# Reading a minibinder's interface with HypA

The target is the hydrogenase maturation factor HypA from an unclassified Nitrospinota bacterium, and the sequence may cover just one domain.

Target sequence: MHELSIVQNILEIAESEARKNNAAKIIKVWLKIGEMSGVVADSITFCFEALKSNTIARDAELLIDHVPLTGRCKNCGNNFQISNYIFKCNTCNNTDIEIISGRELFVDELEVE

Starting minibinder, 81 residues: HLTRKEEERKMRIIVNALRREIRKVFRAGGFEEQEKEALRQLDKIAKEPDMAKFISLANDLVTYVMDVLKNGEAEFVLSNQ

This is the structural model for those sequences.
Amino acid sequence: MHELSIVQNILEIAESEARKNNAAKIIKVWLKIGEMSGVVADSITFCFEALKSNTIARDAELLIDHVPLTGRCKNCGNNFQISNYIFKCNTCNNTDIEIISGRELFVDELEVE
Amino acid sequence: HLTRKEEERKMRIIVNALRREIRKVFRAGGFEEQEKEALRQLDKIAKEPDMAKFISLANDLVTYVMDVLKNGEAEFVLSNQ
């Protein structure tokens, strides 16, 4: 589990972007976390609350957008949400599935002042 | 590359941040014995001189804290929904 290191990187990225825009303070951080991102959102929140105090994000709110795991059937082209990690097309039952969302882990947007 | 002094400062900042947050979440949940154990482990981690190893140990401590909060389930799970 690497949520502490991930949050350190998130805060570094957020501060760098805020400084490029001559902002003095970050007040919101929007983070996208995919269902299959490999991180636990509660752990990310815990680490963010701990580490933000020594940054220009010290008063920032973390907002997490959870991205569902979705796939595309390579056989029939159907797009569908993958449930319970069952990689099988819900239309044609083929198992050749391309993952199109659910692996995200990035800073989507910042609100600064 | 950070100097040794800069590394020690960063480690101290992380230790202080984790101590504060561990106290906060465990006191809110009533996990007094687990708080004592977590803070004992943090004090041991604070003595690690290698930054990379220190960060790895700190991540393991975060895992322990999250496991305690999930096993208790009550307030932390409800407050996050």
């Amino acid at each position: 589990m690497h949520e502490l290191s991930i949050v350190q990187n998130i805060l570094e990225i957020a501060e760098s972007e805020a400084r490029k825009n001559n902002a003095a303070k970050i007040i919101k951080v929007w983070l996208k976390i995919g269902e299959m991102s490999g991180v636990v959102a509660d752990s990310i929140t815990f680490c963010f609350e701990a580490l933000k105090s020594n940054t220009i994000a010290r008063d920032a709110e973390l907002l997490i957008d959870h991205v569902p795991l979705t796939g595309r059937c390579k056989n029939c082209g159907n797009n569908f949400q993958i449930s319970n990690y069952i990689f099988k097309c819900n239309t044609c039952n083929n198992t050749d599935i391309e993952i199109i969302s659910g692996r995200e882990l990035f800073v989507d947007e910042l609100e600064v002042e | 590359h950070l100097t040794r002094k800069e590394e020690e400062r960063k480690m101290r900042i992380i230790v202080n941040a984790l101590r504060r947050e561990i106290r906060k979440v465990f006191r809110a949940g009533g996990f007094e014995e687990q708080e004592k154990e977590a803070l004992r482990q943090l004090d041991k981690i604070a003595k690690e001189p290698d930054m990379a190893k220190f960060i790895s140990l700190a991540n393991d401590l975060v895992t322990y804290v999250m496991d305690v909060l999930k096993n208790g389930e009550a307030e932390f799970v409800l407050s996050n929904q």

The site spans two stretches of the target. One begins with M1 and H2 and runs into a helix bearing E3, L4, S5, Q8 and E12. The other, from D42 to N54, is largely helical and displays F46, C47 and A50 among polar and acidic neighbors. The binder faces them with helices 1 and 3.

Every structure and binding outcome here is computed, and would take experiments to confirm. Each candidate is built on the best design so far, the incumbent, and compared with it.

## Along the two binder helices

Problem: Should we prioritize A17S+V25H when choosing binders to make?

Solution: No, predicted binding falls. Binder S17 keeps alanine's contact with target A50 and adds hydrogen bonds to that residue's backbone and to target S53, while binder R20 loses its own bond to S53. Histidine, like valine, rests on target F46. More polar side chains may suit these nonpolar partners poorly.

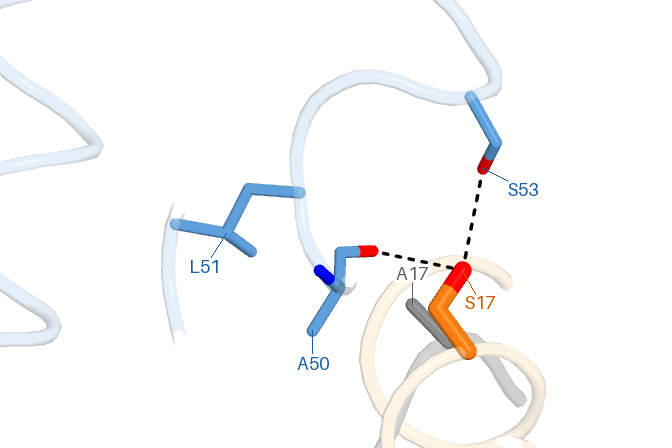
A17S beside target A50, L51 and S53, with the old side chain gray, the new one orange and target residues blue. Only one of the repeated predictions is pictured each time, with dashes for its possible hydrogen bonds; a bond that most other predictions lack is treated as absent in the text.

Problem: Does I22T+I55V leave binding intact?

Solution: Yes, it is predicted to be essentially untouched, and the incumbent stays. Binder position 22 grazes target F46 either way. At position 55, isoleucine brushes target L4, S5 and Q8, and valine only S5. There seems to be little packing to lose.

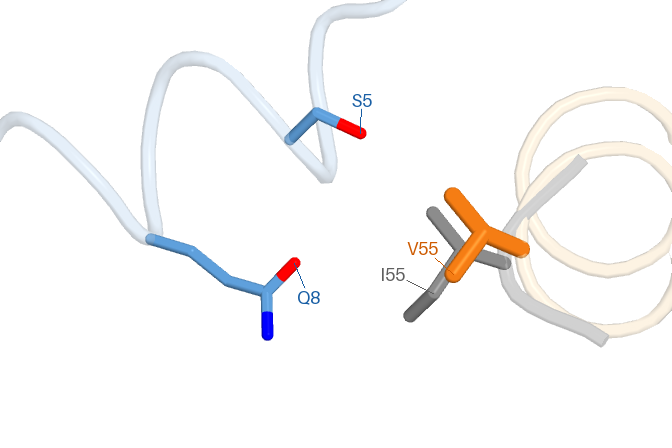
I55V with target S5 and Q8.

Problem: A basic question: what does R20Q+E21Q do to affinity?

Solution: It raises predicted affinity, and both changes carry forward. On helix 1, position 20 gives up its hydrogen bond to target S53, while Q21 lies against target F46, E49 and A50 as glutamate did. Removing a negative charge beside E49 plausibly eases repulsion, though neither change is tested alone.

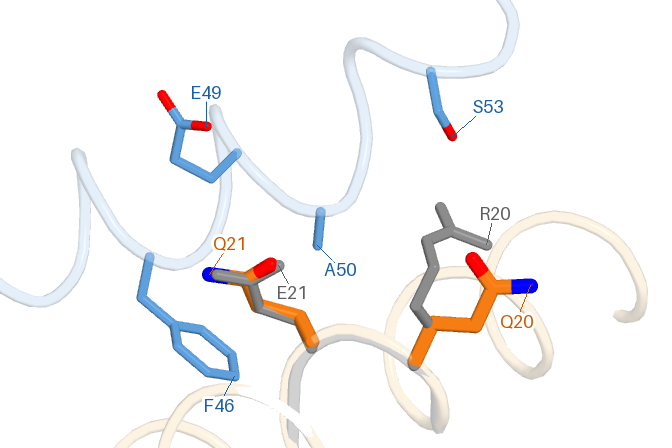
R20Q+E21Q with target F46, E49, A50 and S53.

## The target's N-terminus and the interface rim

Problem: If I13T+N59K were adopted, would it be worth keeping?

Solution: No, computed binding declines sharply. In the incumbent, I13 touches target N54, and N59 sits against target H2 while hydrogen bonding to the backbone of E3 and L4. The candidate cannot be placed reliably, so its contacts are unknown. Lysine cannot accept hydrogen bonds as an amide does, which may matter here.

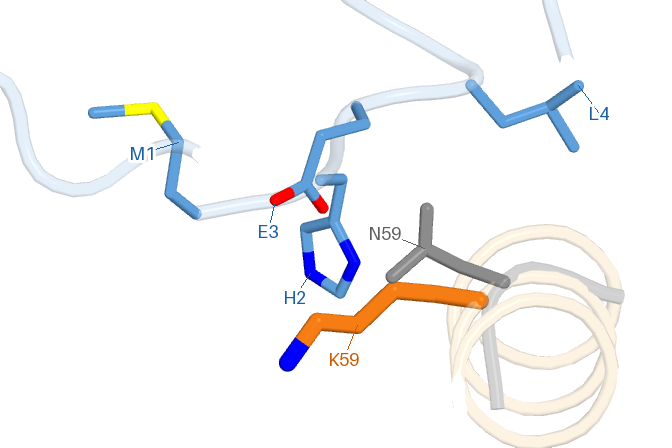
N59K with target M1, H2, E3 and L4.

Problem: Following K10M+L18I, how does the binder compare with the incumbent?

Solution: It is predicted to bind worse. Binder K10 had skimmed target Q8, and L18 had skimmed target F46 and A50. Now the binder sits differently, with methionine on target M36, F87 and I99 and isoleucine lacking a consistent partner. The new hydrophobic side chain may encourage a competing placement.

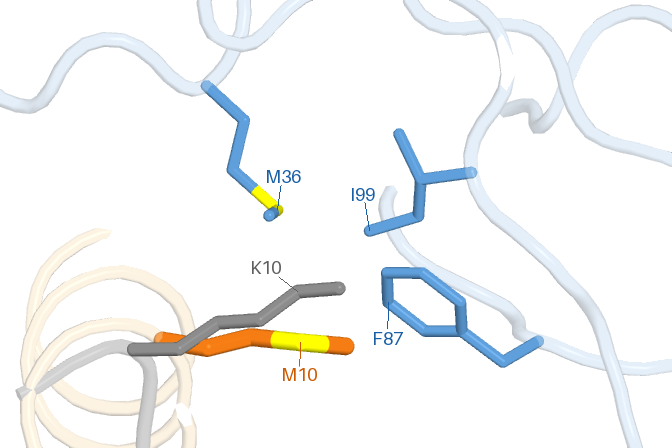
K10M with target M36, F87 and I99, the old binder overlaid on the new pose.

Problem: In your opinion, does N59Q+L78P push affinity up or down?

Solution: Up, by prediction, making this the incumbent. Binder Q59 retains the contact with target H2 and the backbone bonds to E3 and L4, and gains another hydrogen bond to E3. Glutamine offers the same amide with more reach. That is the likelier explanation, since binder loop position 78 has no lasting target contact before or after, but proline could contribute indirectly.

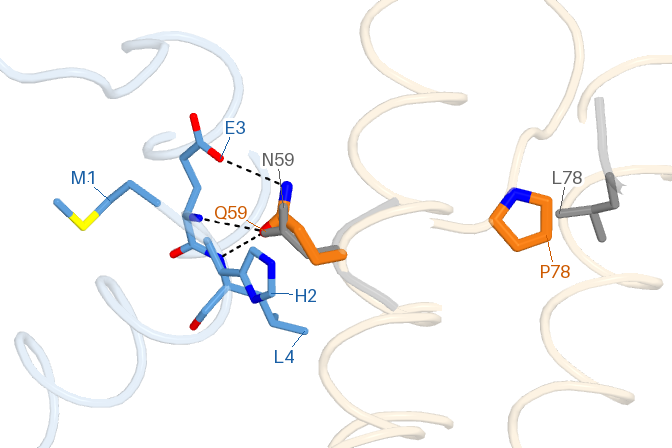
N59Q+L78P with target M1, H2, E3 and L4.

## Around target F46

Problem: Does Q21L+V62I deserve priority among binders to make?

Solution: No, expected binding falls a long way. The incumbent's Q21 meets target F46, E49 and A50, and its V62 meets target F46 and C47. No dependable arrangement emerges for the candidate. Leucine removes a polar group beside an acid and isoleucine adds bulk, so either might be responsible.

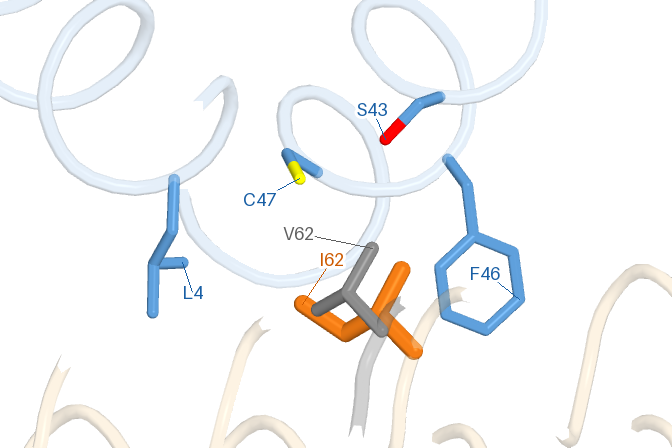
V62I with target L4, S43, F46 and C47.

Problem: Is binding left intact by A58I+M66Q?

Solution: No, modelled binding is severely impaired. Binder I58 presses on target L4, which alanine only grazed. Binder Q66 keeps methionine's contacts with target D42 and S43 but loses F46. Elsewhere, binder L18 gains target F46, binder V62 gains target S43, and binder A17 loses target L51. Losing methionine's nonpolar cover on the ring may outweigh the gains, or isoleucine may shift the helices.

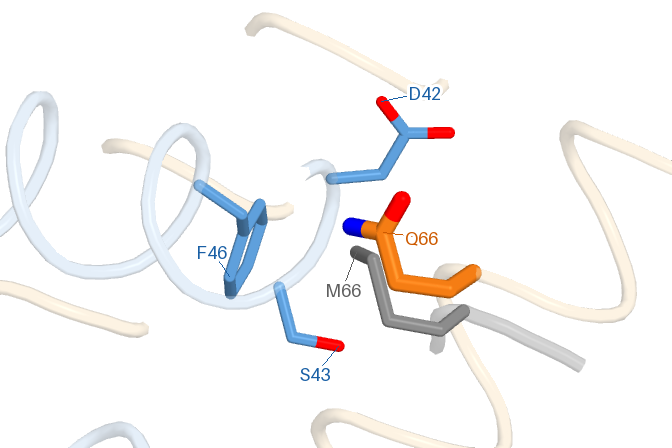
M66Q with target D42, S43 and F46.

Problem: Put simply, what does V25A+V62L do to affinity?

Solution: It greatly reduces predicted affinity. Alanine at binder position 25 hardly reaches target F46, where valine made firm contact. Binder L62 still meets target F46 and C47, and binder L69 joins in on F46. Bulk added on helix 3 apparently cannot replace bulk removed from helix 1, and leucine itself may fit badly.

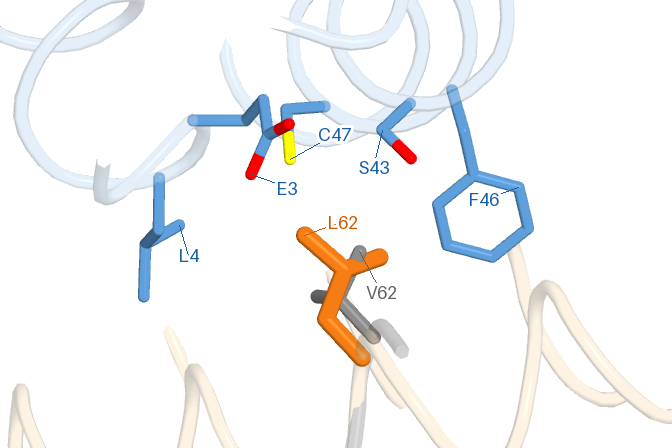
V62L with target E3, L4, S43, F46 and C47.

Problem: Suppose we adopt Q21F+V25I: is it worth keeping?

Solution: No, computed binding drops steeply. Binder F21 has the same partners as glutamine, but I25 loses valine's hold on target F46. Binder I14 now touches target Q8, and binder Q20 hydrogen bonds to target S53 and N54. Meanwhile binder I13 leaves target N54, binder A17 leaves target A50, and binder Q59 loses its extra bond to target E3. Such widespread change suggests that the larger side chains unseat helix 1.

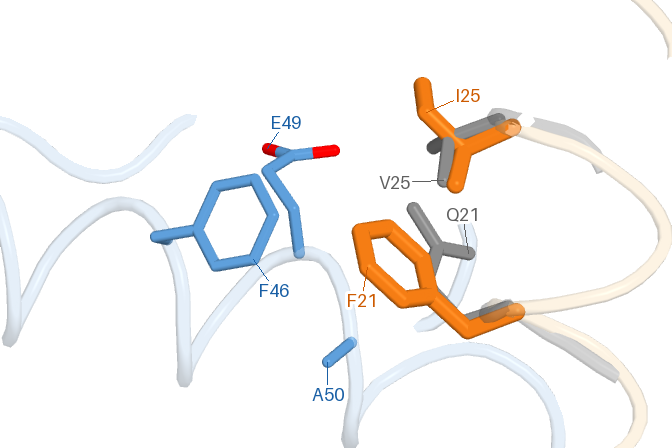
Q21F+V25I with target F46, E49 and A50, the old binder overlaid on the new pose.

## Helix 3 and the target's first residues

Problem: With I55L+A58G in place, how does the binder compare with the incumbent?

Solution: It is expected to bind comparably, so the incumbent stays. Binder L55 brushes target L4, S5 and Q8, dropping isoleucine's faint touch on H2. Glycine, like alanine, only grazes target L4. Marginal contacts remain marginal, which fits the outcome.

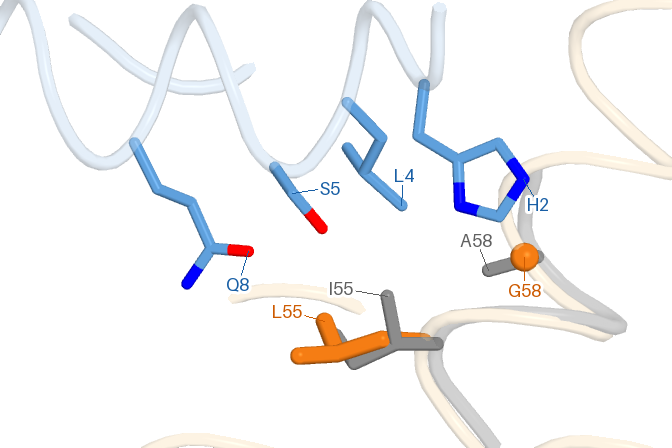
I55L+A58G with target H2, L4, S5 and Q8.

Problem: Which way would you say M51Y+I55M moves affinity?

Solution: Up, in the prediction, and both changes are kept. Binder M55 settles onto target L4 and S5, turning glancing contacts into packing. Binder Y51 just reaches target Q8, where methionine had no regular partner. Binder L18 also gains target F46, and binder Q59 gains target M1. A long, flexible chain at 55 may reach where branched ones cannot, though tyrosine may share the credit.

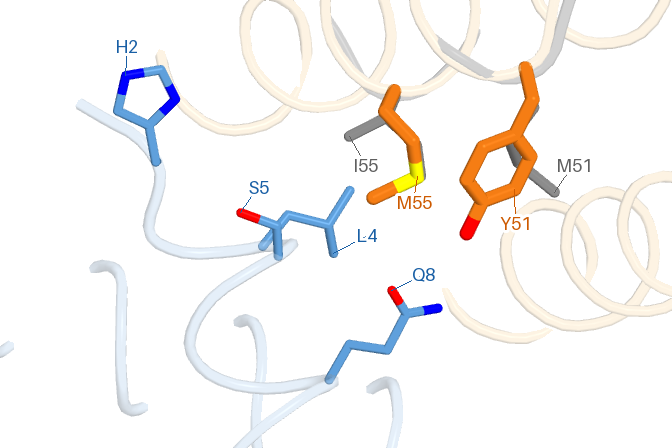
M51Y+I55M with target H2, L4, S5 and Q8.

Problem: Should Q21L+Q59T be a priority for making?

Solution: No, predicted binding falls heavily, and the binder's placement is too uncertain to read. The incumbent's Q59 lies on target M1 and H2 and bonds to E3 and L4, a network for which threonine may be too short. Leucine also replaces binder Q21 beside target F46, E49 and A50, so the blame cannot be assigned.

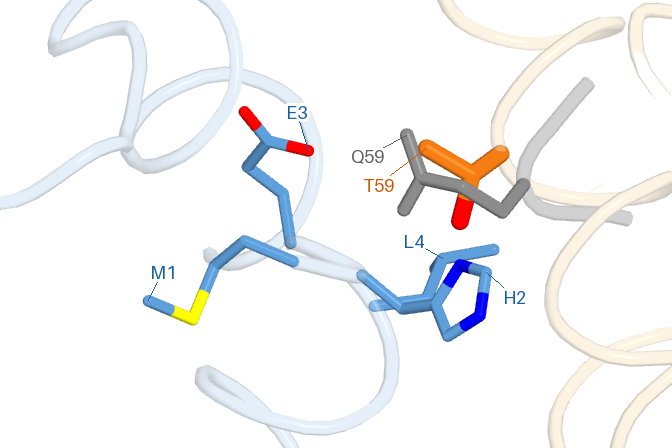
Q59T with target M1, H2, E3 and L4.

Problem: Does binding stay intact with Q21K+Q59D?

Solution: No, computed binding is impaired. Binder K21 keeps target F46 and A50 but loses E49 despite their opposite charges, and binder L18 slips off F46. Binder D59 preserves the contacts with target M1 and H2 and the backbone bonds, adding packing on L4 and a hydrogen bond to S5. It also puts a negative charge near target E3, a repulsion that may outweigh those additions.

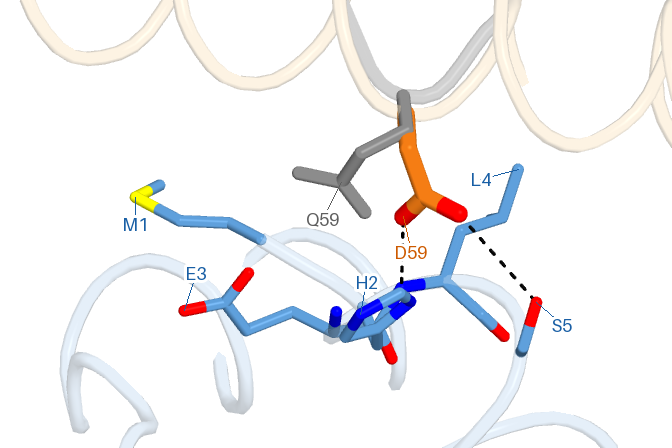
Q59D with target M1, H2, E3, L4 and S5.

## The two ends of the binding face

Problem: Would V65M+M66F, once adopted, be worth keeping?

Solution: No, modelled binding declines greatly. The incumbent's V65 and M66 both rest on target F46, with M66 also against target D42 and S43. The candidate yields no trustworthy complex. Crowding by two larger side chains is a reasonable guess, but there are no contacts to confirm it.

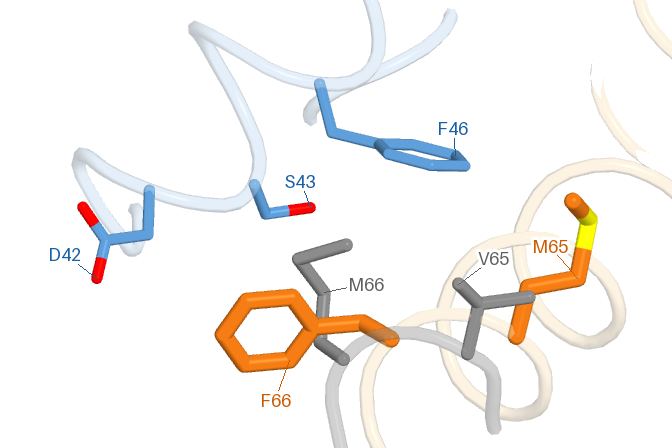
V65M+M66F with target D42, S43 and F46.

Problem: After K10H+A58E, how does the binder measure up to the incumbent?

Solution: It is predicted to bind far worse. In the current incumbent, K10 forms a salt bridge with target E12, and A58 grazes target L4. The candidate docks differently, with histidine hydrogen bonded to target S43 and lying against S43 and F46, and glutamate near target E3. Trading an attractive charge pair for a repulsive one probably contributes.

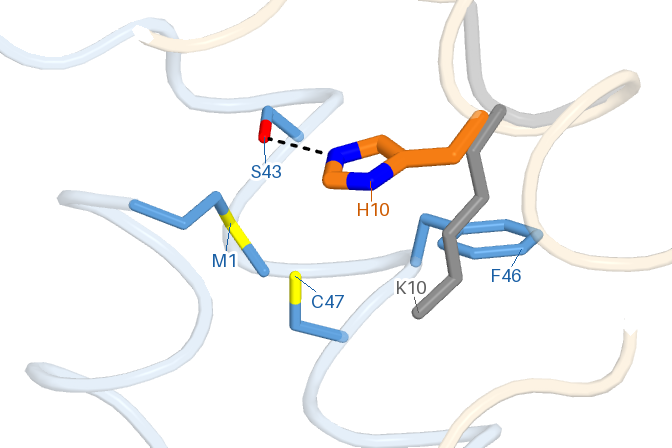
K10H with target M1, S43, F46 and C47, the old binder overlaid on the new pose.

Problem: What is your view: does K10S+Q59R send affinity up or down?

Solution: Down, by a large predicted margin. Binder S10 exchanges the salt bridge with target E12 for a hydrogen bond to target Q8. Binder R59 merely skims target M1, H2, L4 and S5, without glutamine's hydrogen bonds. Arginine's charge might seem suited to target E3, but its bulky group apparently cannot stand in for the amide.

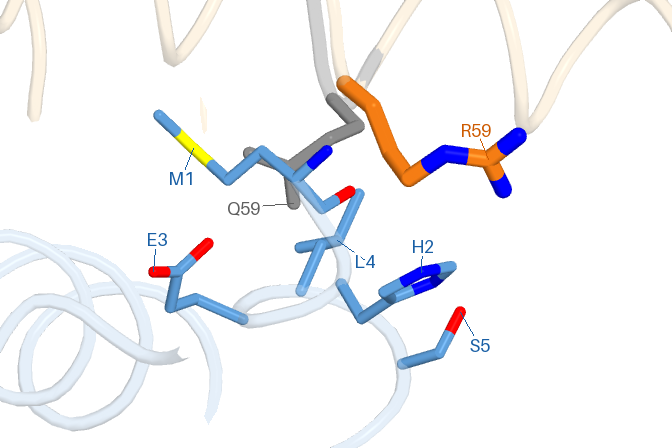
Q59R with target M1, H2, E3, L4 and S5.

## The whole interface

The best design carries R20Q+E21Q+M51Y+I55M+N59Q+L78P. It is predicted to bind far better than the start, with a confidently modelled interface.

Final sequence: HLTRKEEERKMRIIVNALRQQIRKVFRAGGFEEQEKEALRQLDKIAKEPDYAKFMSLAQDLVTYVMDVLKNGEAEFVPSNQ

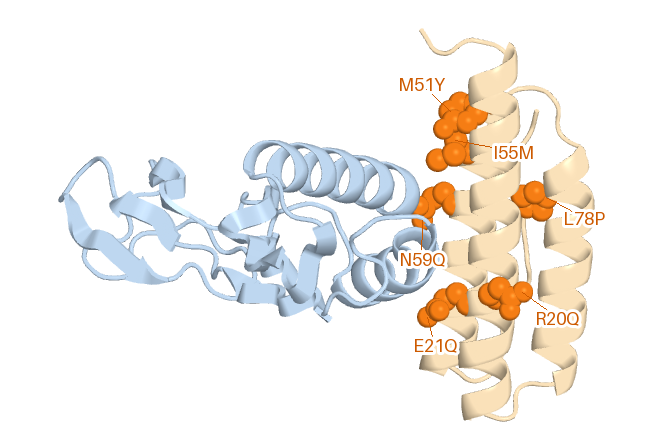
The final complex, with the target pale blue, the binder pale orange and side chains that differ from the start as orange spheres.

What does this target want? Since changes came in pairs, preferences at single positions are inferences. At the target's N-terminus, the predictions favor glutamine at binder position 59, a neutral amide that bonds to target E3 and L4, with flexible methionine at 55 reaching target L4 and S5.

Around target F46, they favor a fitted nonpolar cluster of binder L18, V25, V62, V65 and M66, plus neutral, polar Q21 beside target E49. Further along helix 1, they retain small A17 against target A50 and L51, I13 against target N54, and positive K10 opposite target E12.

The predictions argue against resizing the side chains around target F46, putting polar residues at binder positions 17, 25 or 66, placing acids near target E3 or E49, and replacing the amide at binder position 59. They favor preserving this fit over simply adding contacts.